# Designing a minibinder for a MerR family copper efflux transcriptional regulator

Target sequence: MNISEAAKRCGLGSKTIRYYESIGLVAPAKRSENGYRDYSDGDVEALRFLQRARATGFGIEECRQLLGLYDNQQRHSSHVKSLVLEKVEQVESQIAELEAMRDTLNGLASRCAGDEGPQCAILDELSTAEHEKPVAKKREDES

Starting binder sequence: SSEKARAERRLRETIREGNPVFDELEMTERLLAEAERRGASPELIRYYEERIEELEREMDEYMERIRALREFLASQ

The predicted pose of the binder on its target:
């Protein structure tokens, strides 16, 4: 099938498929006589696997490891489990950071009347809180 | 040969440098789709569209470098 049909079947953009081929994440598609890419059902299956892994939050190099284990007849479930648990730890850390940010914002919101007065508890708190907050994303967090 | 080995290392480095750019491209495309589904402001939608265009241009540069390195290695 052509790249447009493969893209539709696997839920990826055609540019994404070309990138996966270029970085060796999947084997290059065979070329037809006219030079067009020709994808097999097996090619589409691998692309669907990648689409799902990426949607779960795995990065490209993690997907390379997962696909290698998926294709390997001697794959080890303990190795796959280790990769997933590492991802869970990363996600749990991100959740904790977002929860702390949410709690800070809720606290600020509860201290502000939300009127148009000249005093703003939110602005005052942000002005003093920067002395105490060990924020990893300094510029982006100050929006 | 040592030239082949250097080209192979450069290929791996180029892929490693490009992967975060591609990760951001995919994330930004998802954010745009979400924003469109929710009827977000035209300003936010345009911001994502412009960012996608930038990331696509960067990706095209990486893909061309990767292609050139692979062609060289295939000739060895």
């Amino acid at each position: 099938m052509n790249i447009s049909e493969a893209a539709k079947r696997c839920g990826l953009g055609s540019k994404t498929i070309r990138y996966y081929e270029s970085i060796g994440l999947v084997a290059p598609a065979k070329r037809s006589e006219n030079g067009y890419r020709d994808y097999s059902d097996g090619d589409v299956e691998a692309l669907r696997f990648l689409q799902r892994a990426r949607a779960t939050g795995f990065g490209i190099e993690e997907c390379r490891q997962l696909l290698g284990l998926y294709d390997n007849q001697q794959r080890h479930s303990s190795h796959v489990k280790s990769l997933v648990l590492e991802k869970v730890e990363q996600v749990e850390s991100q959740i904790a950071e977002l929860e702390a940010m949410r709690d800070t914002l809720n606290g600020l919101a509860s201290r502000c009347a939300g009127d148009e007065g000249p005093q703003c508890a939110i602005l005052d708190e942000l002005s003093t809180a920067e002395h105490e907050k060990p924020v990893a994303k300094k510029r982006e967090d100050e929006s | 040969s040592s030239e082949k080995a250097r080209a192979e290392r450069r290929l791996r480095e180029t892929i490693r440098e490009g992967n975060p750019v591609f990760d951001e491209l995919e994330m930004t495309e998802r954010l745009l789709a979400e924003a469109e589904r929710r009827g977000a402001s035209p300003e936010l939608i345009r911001y994502y569209e412009e960012r996608i265009e930038e990331l696509e241009r960067e990706m095209d540069e990486y893909m061309e470098r990767i292609r050139a390195l692979r062609e060289f290695l295939a000739s060895q």

All structures and outcomes here are computed predictions, and none has been confirmed by experiment.

## Trial 1: isoleucine in place of Arg30

In which direction does this replacement in the binder move binding?

Prediction: downward, relative to the starting design.

Arg30, on the binder's first helix, brushes the target's Arg54 and Ala55. The shorter isoleucine makes no lasting contact, so even that light touch may be useful. The starting design remains the current lead.

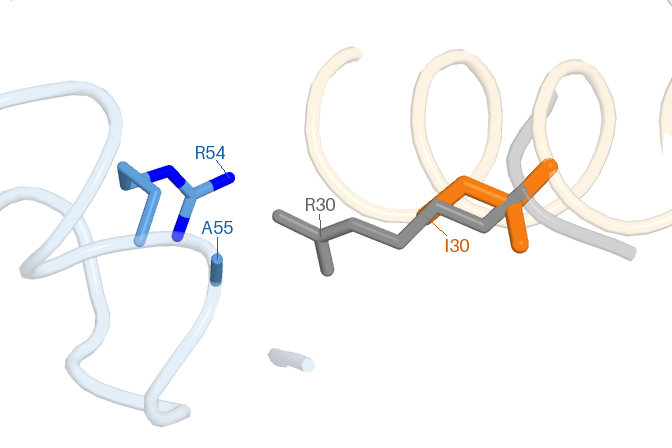
Isoleucine in place of Arg30 near the target's Arg54 and Ala55, with the old side chain gray, the new one orange and target residues blue. Throughout, dashed lines are the polar contacts of just the one model drawn; the description keeps to bonds found in a majority of the models.

## Trial 2: tryptophan in place of Asp23

Is this replacement neutral for binding?

Prediction: no, it is detrimental.

Asp23, on the first helix, forms a salt bridge with the target's Arg54. Tryptophan only grazes that arginine, and its bulky ring is probably a poor substitute for a small polar partner. Asp23 stays.

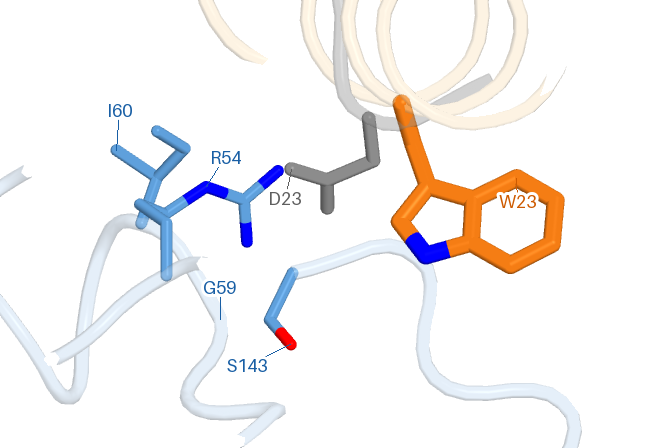
Tryptophan in place of Asp23, with the target's Arg54, Gly59 and Ile60.

## Trial 3: alanine in place of Gly18, aspartate in place of Glu29

For binding, keep this pair or toss it?

Prediction: keep; binding improves.

Both sit on the first helix. Gly18 hardly reaches the target's Tyr19, whereas alanine's methyl group packs against it. Alanine also favors a helix more than glycine does. Glu29 has no stable contact, and aspartate just brushes the target's Lys15.

Elsewhere, binder Glu26 loses its hydrogen bond to target Tyr20, binder Asp60 its salt bridge to target Lys15, and binder Met63 its packing against target Arg18. The new tyrosine contact may outweigh these losses, but neither replacement is tested alone. This variant becomes the current lead.

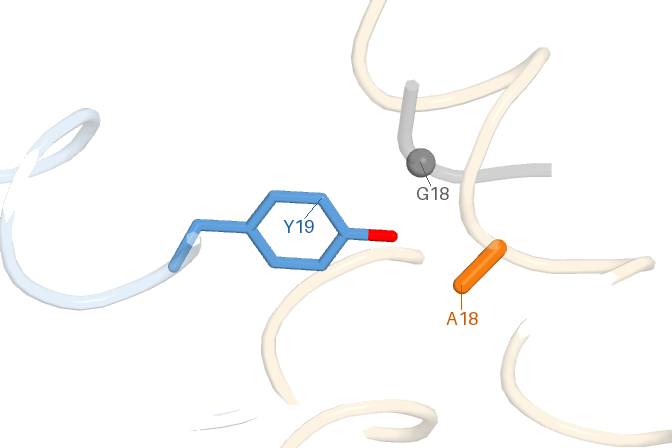
Alanine in place of Gly18, beside the target's Tyr19.

## Trial 4: leucine in place of Glu26, alanine in place of Glu56, lysine in place of Arg70

Will these replacements let the binder engage the target more strongly?

Prediction: no, far less strongly.

In the current lead, Glu26 hydrogen-bonds to the target's Thr16 and forms a salt bridge with its Arg54. On the binder's second helix, Glu56 pairs with target Lys15, and Arg70 hydrogen-bonds to the backbone of target Ser22. The variant cannot be placed reliably on the target. Removing two acids that face positive charges is a plausible cause, and all three replacements are dropped.

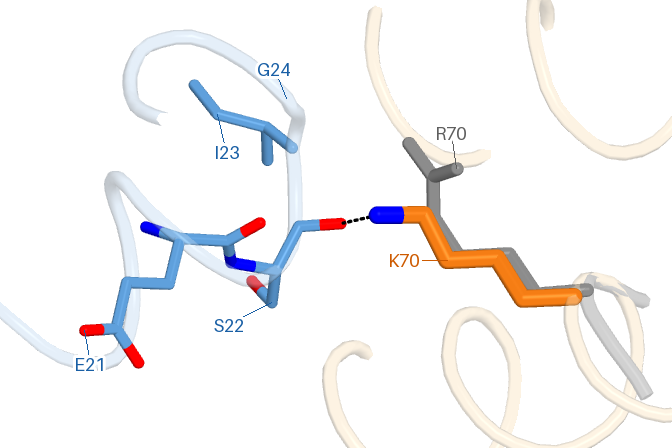
Lysine in place of Arg70, with the target's Glu21, Ser22, Ile23 and Gly24.

## Trial 5: glutamine in place of Arg70

Which way does binding go with this variant?

Prediction: downward; binding deteriorates.

Glutamine preserves arginine's hydrogen bond to the backbone of the target's Ser22. It is shorter and uncharged, but the contacts do not explain the decline. Arg70 stays.

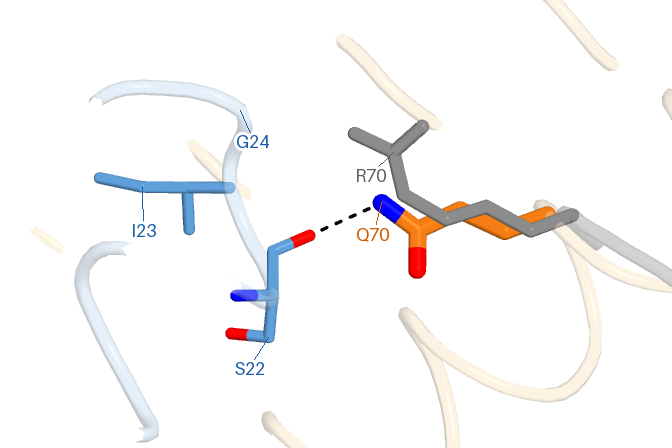
Glutamine in place of Arg70, near the target's Ser22, Ile23 and Gly24.

## Trial 6: proline in place of Glu26, alanine in place of Asp29, serine in place of Arg70

Is this combination neutral as far as binding goes?

Prediction: no, it is highly detrimental.

No dependable binding arrangement emerges. Proline cannot reproduce Glu26's bonds to the target's Thr16 and Arg54, and it tends to disrupt helices. Asp29's light touch on target Lys15 and Arg70's bond to target Ser22 are also at stake, so the cause cannot be pinned to one position. The current lead stands.

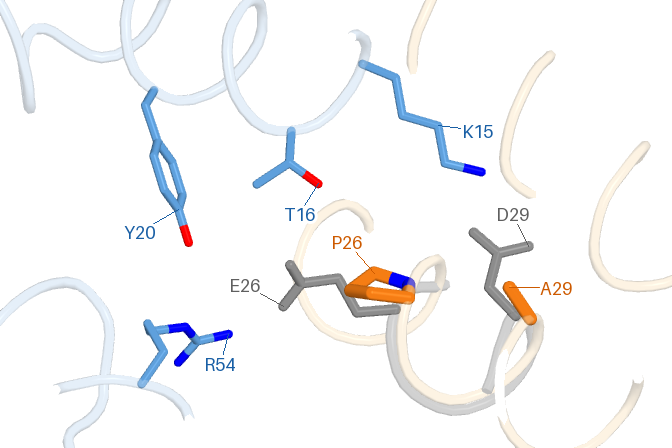
Proline in place of Glu26 and alanine in place of Asp29, laid onto the earlier design's pose beside the target's Lys15, Thr16, Tyr20 and Arg54.

## Trial 7: aspartate in place of Ala40, isoleucine in place of Leu73

Keep or toss, binding-wise?

Prediction: toss; binding worsens.

Position 40 lies in the binder's loop and position 73 on its second helix. Neither holds a contact with the target before or after, leaving the decline unexplained.

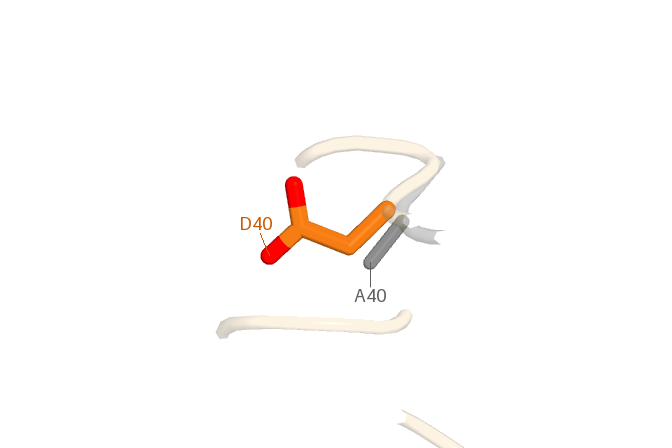
Aspartate in place of Ala40, with the old binder laid onto the new pose and no target residue close enough to draw.

## Trial 8: lysine in place of Ala68, glutamine in place of Arg70

Does this pair strengthen the binder's hold?

Prediction: no, it weakens it.

Position 68, on the second helix, stays clear of the target, and Gln70 retains the bond to the backbone of target Ser22. The result echoes glutamine alone in trial 5, again without an explanation in the contacts. Neither replacement is kept.

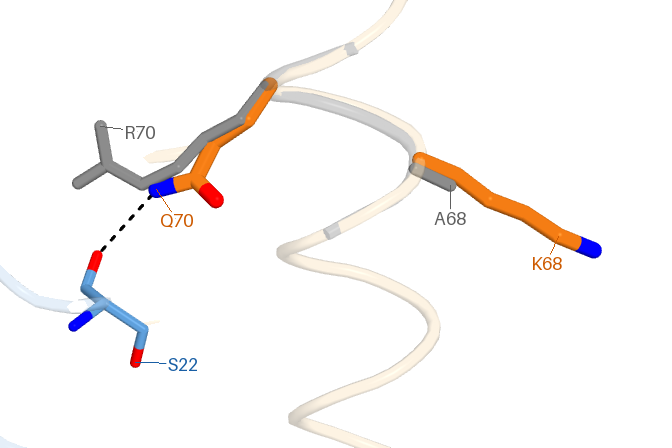
Glutamine in place of Arg70 and lysine in place of Ala68, with the old binder laid onto the new pose near the target's Ser22.

## Trial 9: serine in place of Asp23, aspartate in place of Pro42, isoleucine in place of Met59

In which direction does binding shift?

Prediction: upward; binding improves.

Serine trades Asp23's salt bridge for a hydrogen bond to the same target residue, Arg54. Together with trial 2, this suggests that a small polar group suits the position even without a charge. On the second helix, isoleucine packs against target Tyr19 as methionine does, while position 42 stays out of contact.

Binder Glu56 now packs against target Lys15, and binder Asp60 and Met63 recover their contacts with target Lys15 and Arg18, respectively. Binder Phe22 loses its packing against target Ile60. No single replacement can take the credit, and all three enter the current lead.

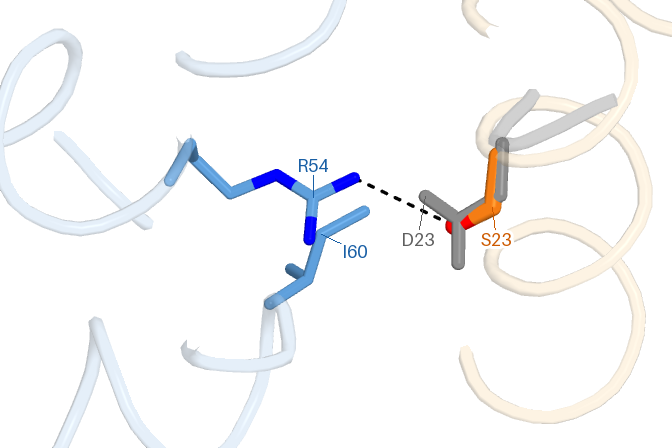
Serine in place of Asp23, with the target's Arg54 and Ile60.

## Trial 10: phenylalanine in place of Asn19

Is binding indifferent to this replacement?

Prediction: no, it suffers greatly.

Asn19, on the binder's first helix, hydrogen-bonds to the target's Tyr19 and Glu61, makes a further backbone hydrogen bond with that tyrosine, and packs against target Ile60. With phenylalanine, the binder's placement becomes uncertain. A large nonpolar ring cannot supply the amide's hydrogen bonds, which probably anchor this region. Asn19 stays.

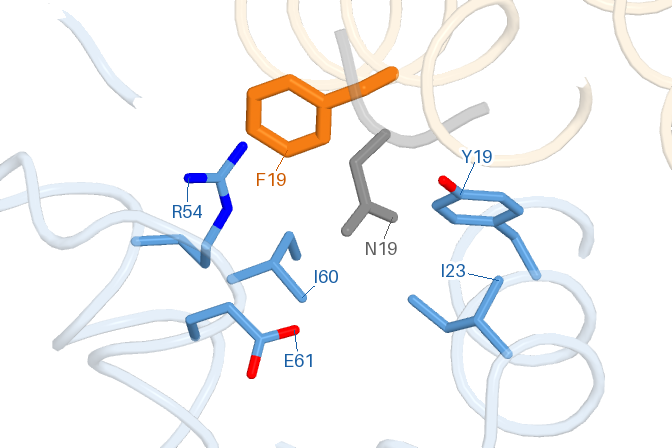
Phenylalanine in place of Asn19, among the target's Tyr19, Ile23, Arg54, Ile60 and Glu61.

## Trial 11: alanine in place of Phe22

For binding, is this one to keep or toss?

Prediction: keep; binding improves.

Phe22, on the first helix, rests against the target's Thr16 and Tyr19. Alanine holds only the tyrosine contact, but its neighbors gain. Binder Leu25 packs against target Lys15, and binder Glu26 packs against target Thr16 and regains its hydrogen bond to target Tyr20. Removing the ring seems to let the helix settle more snugly. This variant becomes the current lead.

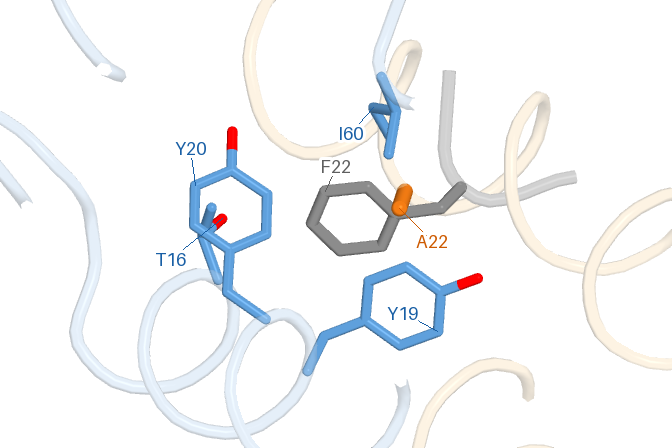
Alanine in place of Phe22, with the target's Thr16, Tyr19, Tyr20 and Ile60.

## Trial 12: proline in place of Glu3

Will the binder engage the target more strongly?

Prediction: no, about as strongly.

Neither residue contacts the target. Proline is often tolerated in a helix's first turn, which may be why it matters little here. Glu3 stays.

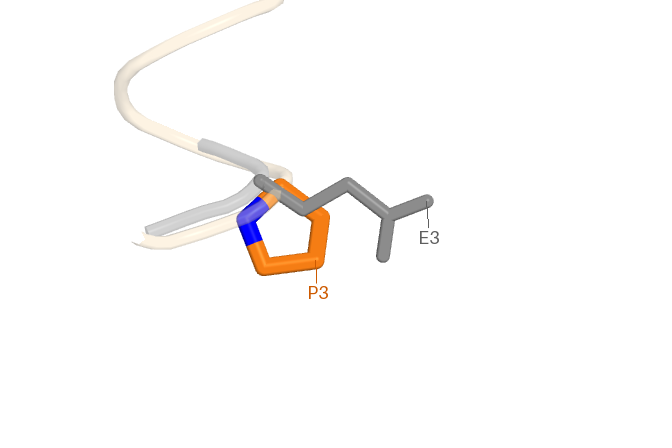
Proline in place of Glu3, with no target residue close enough to draw.

## Trial 13: tyrosine in place of Asp29, tyrosine in place of Met63

Which way do these replacements move binding?

Prediction: sharply downward.

Asp29 skims the target's Gly13 and Thr16, while Tyr29 packs against that glycine. Met63 lies against target Arg18, Tyr19 and Ser22. Tyr63 loses the Tyr19 contact and adds a hydrogen bond to target Arg37.

Binder Asp60 gains a salt bridge to target Arg18, and binder Ile66 packs against target Tyr19 and Ser22, but binder Leu25 loses target Lys15. The large rings may shift the helices into a poorer fit despite the added contacts. Both are discarded.

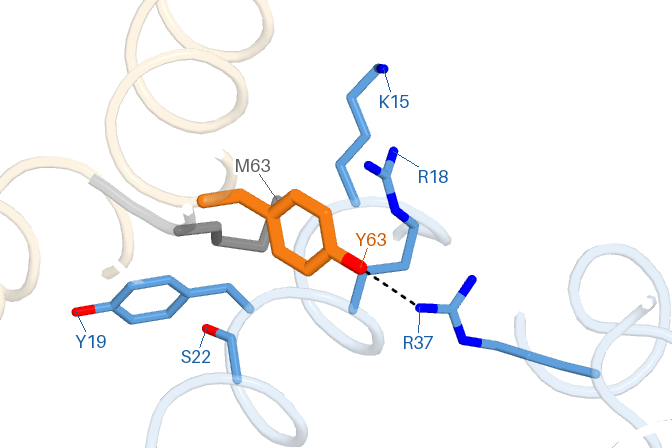
Tyrosine in place of Met63, with the target's Lys15, Arg18, Tyr19, Ser22 and Arg37.

## Trial 14: arginine in place of Met27, alanine in place of Glu53, isoleucine in place of Leu73

Is this set neutral for binding?

Prediction: yes, essentially neutral.

Position 27 on the first helix and positions 53 and 73 on the second make no sustained target contact in either form. Ile73 is tolerated here, hinting that Asp40 is behind the decline in trial 7, although the surrounding sequence differs. The current lead is unchanged.

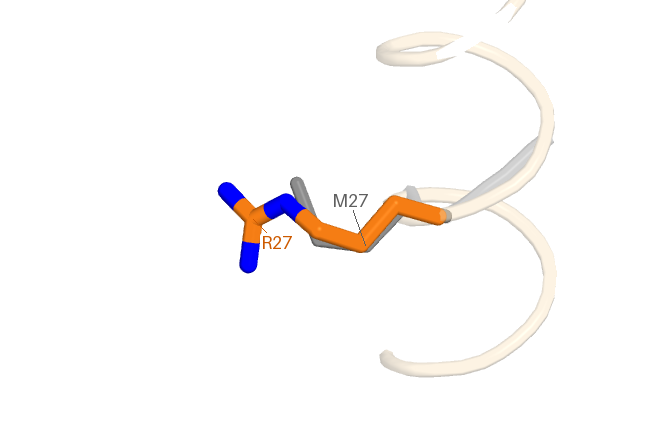
Arginine in place of Met27, with no target residue close enough to draw.

## Trial 15: glutamine in place of Glu58

Keep or toss, as far as binding goes?

Prediction: either; binding is about the same.

This removes a charge from the second helix at a position where neither side chain engages the target. Glu58 stays.

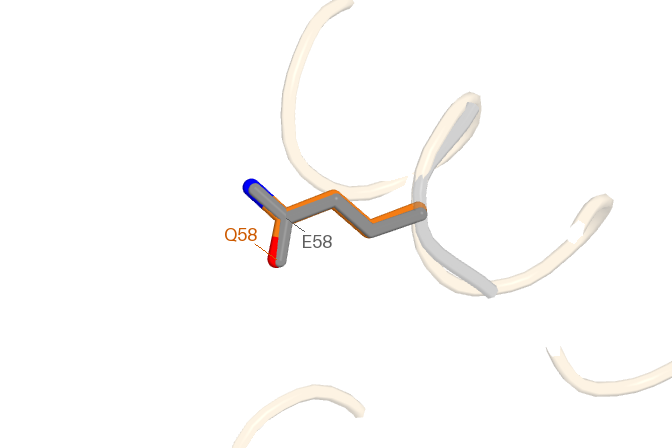
Glutamine in place of Glu58, with no target residue close enough to draw.

## Trial 16: alanine in place of Glu53, lysine in place of Ala68

Does this pair tighten the binder's grip?

Prediction: no, it stays much the same.

Both second-helix positions remain outside the interface, which probably explains why the more positive charge has little effect. Neither replacement is carried forward.

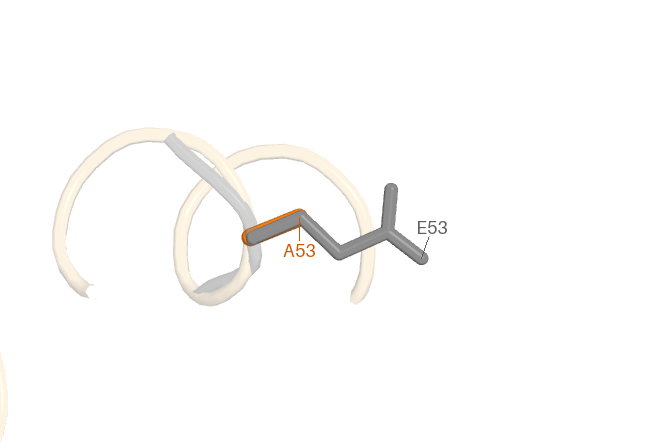
Alanine in place of Glu53, with no target residue close enough to draw.

## Trial 17: glutamine in place of Asn19, alanine in place of Met63

What is the direction of any change in binding?

Prediction: downward, by a large margin.

Glutamine still packs against the target's Ile60 but loses the hydrogen bonds to its Tyr19 and Glu61, apparently because the amide sits one carbon farther out. Ala63 only grazes target Tyr19 and Ser22, giving up methionine's packing there and against target Arg18.

Binder Leu25 and Ile59 also lose target Lys15, while binder Ile66 picks up target Ile23. Either replacement could drive the decline, and neither is kept.

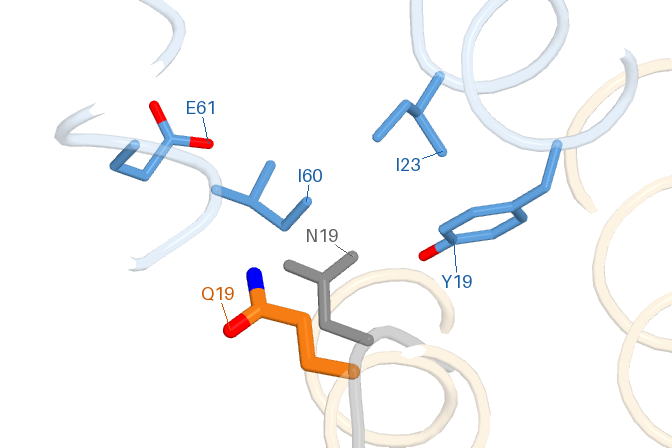
Glutamine in place of Asn19, with the target's Tyr19, Ile23, Ile60 and Glu61.

## Trial 18: glycine in place of Glu61, phenylalanine in place of Tyr62, glutamine in place of Arg70

Do these replacements leave binding as it is?

Prediction: yes, roughly.

Binder positions 61 and 62, on the second helix, have no lasting target contact. Arg70 by now only brushes the target's Ser22, Ile23 and Gly24, whereas glutamine hydrogen-bonds to the Ser22 backbone. Arginine's reduced role may explain the contrast with trials 5 and 8, though the accompanying replacements could also matter. The current lead stands.

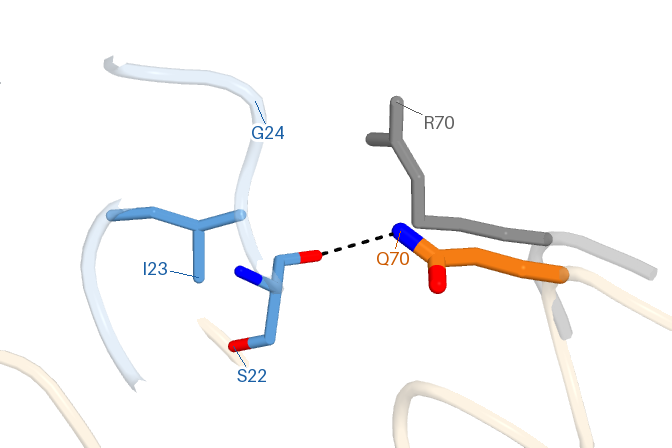
Glutamine in place of Arg70, beside the target's Ser22, Ile23 and Gly24.

## Trial 19: valine in place of Asn19, asparagine in place of Glu26

Binding-wise, keep this pair or toss it?

Prediction: toss; binding is much worse.

The variant has no reliable position on the target. Valine lacks the amide that bonds to target Tyr19 and Glu61. Asparagine is shorter than Glu26, which reaches target Thr16, Tyr20 and Arg54, and has no charge for the salt bridge. Both losses probably contribute.

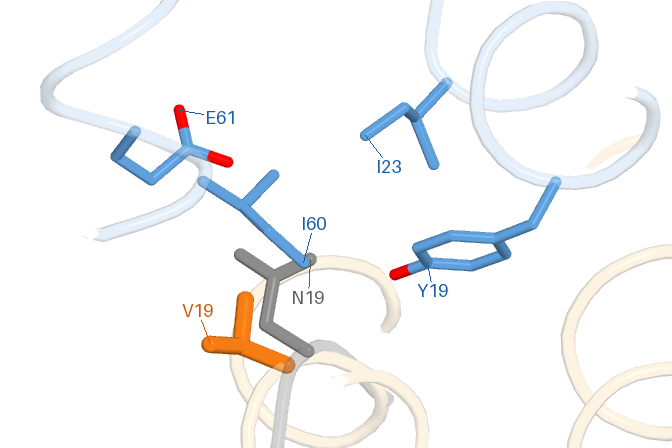
Valine in place of Asn19, laid onto the earlier design's pose near the target's Tyr19, Ile23, Ile60 and Glu61.

## The final design

The best design overall comes from trial 11 and carries Ala18, Ala22, Ser23, Asp29, Asp42 and Ile59. It is predicted to bind far better than the starting design, with a confidently modelled interface.

Final binder sequence: SSEKARAERRLRETIREANPVASELEMTDRLLAEAERRGASDELIRYYEERIEELEREIDEYMERIRALREFLASQ

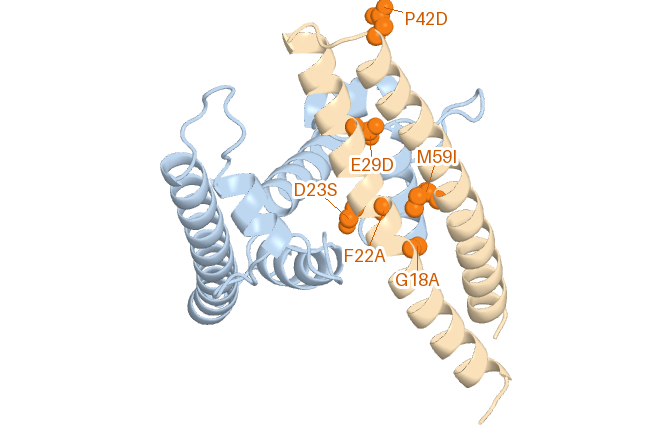
The final complex, with the target pale blue, the binder pale orange and side chains that differ from the start as orange spheres.

## What this target wants from a binder

The predictions favor compact nonpolar packing around the target's Tyr19: alanine at binder positions 18 and 22, isoleucine at 59, and flexible methionine at 63, which also covers target Arg18 and Ser22. Binder Ile15 extends the packing to target Ile23.

They also favor precisely placed polar groups. Binder Asn19 bonds to target Tyr19 and Glu61, while binder Glu26 reaches target Tyr20 and Arg54, with a small polar residue at 23 also meeting that arginine. Every variant altering Asn19 or Glu26 is predicted to bind far worse, though Glu26 is never changed alone. The target's Lys15 is met by packing from binder Leu25, Glu56 and Ile59 and a salt bridge from binder Asp60.

The predictions argue against aromatic rings at binder positions 19, 22 and 23, or at 29 and 63 together, and against removing the acids that face the target's positive charges without supplying a polar substitute. Arginine remains the safer choice at binder positions 30 and 70, and replacements confined to positions outside the interface offer no predicted gain.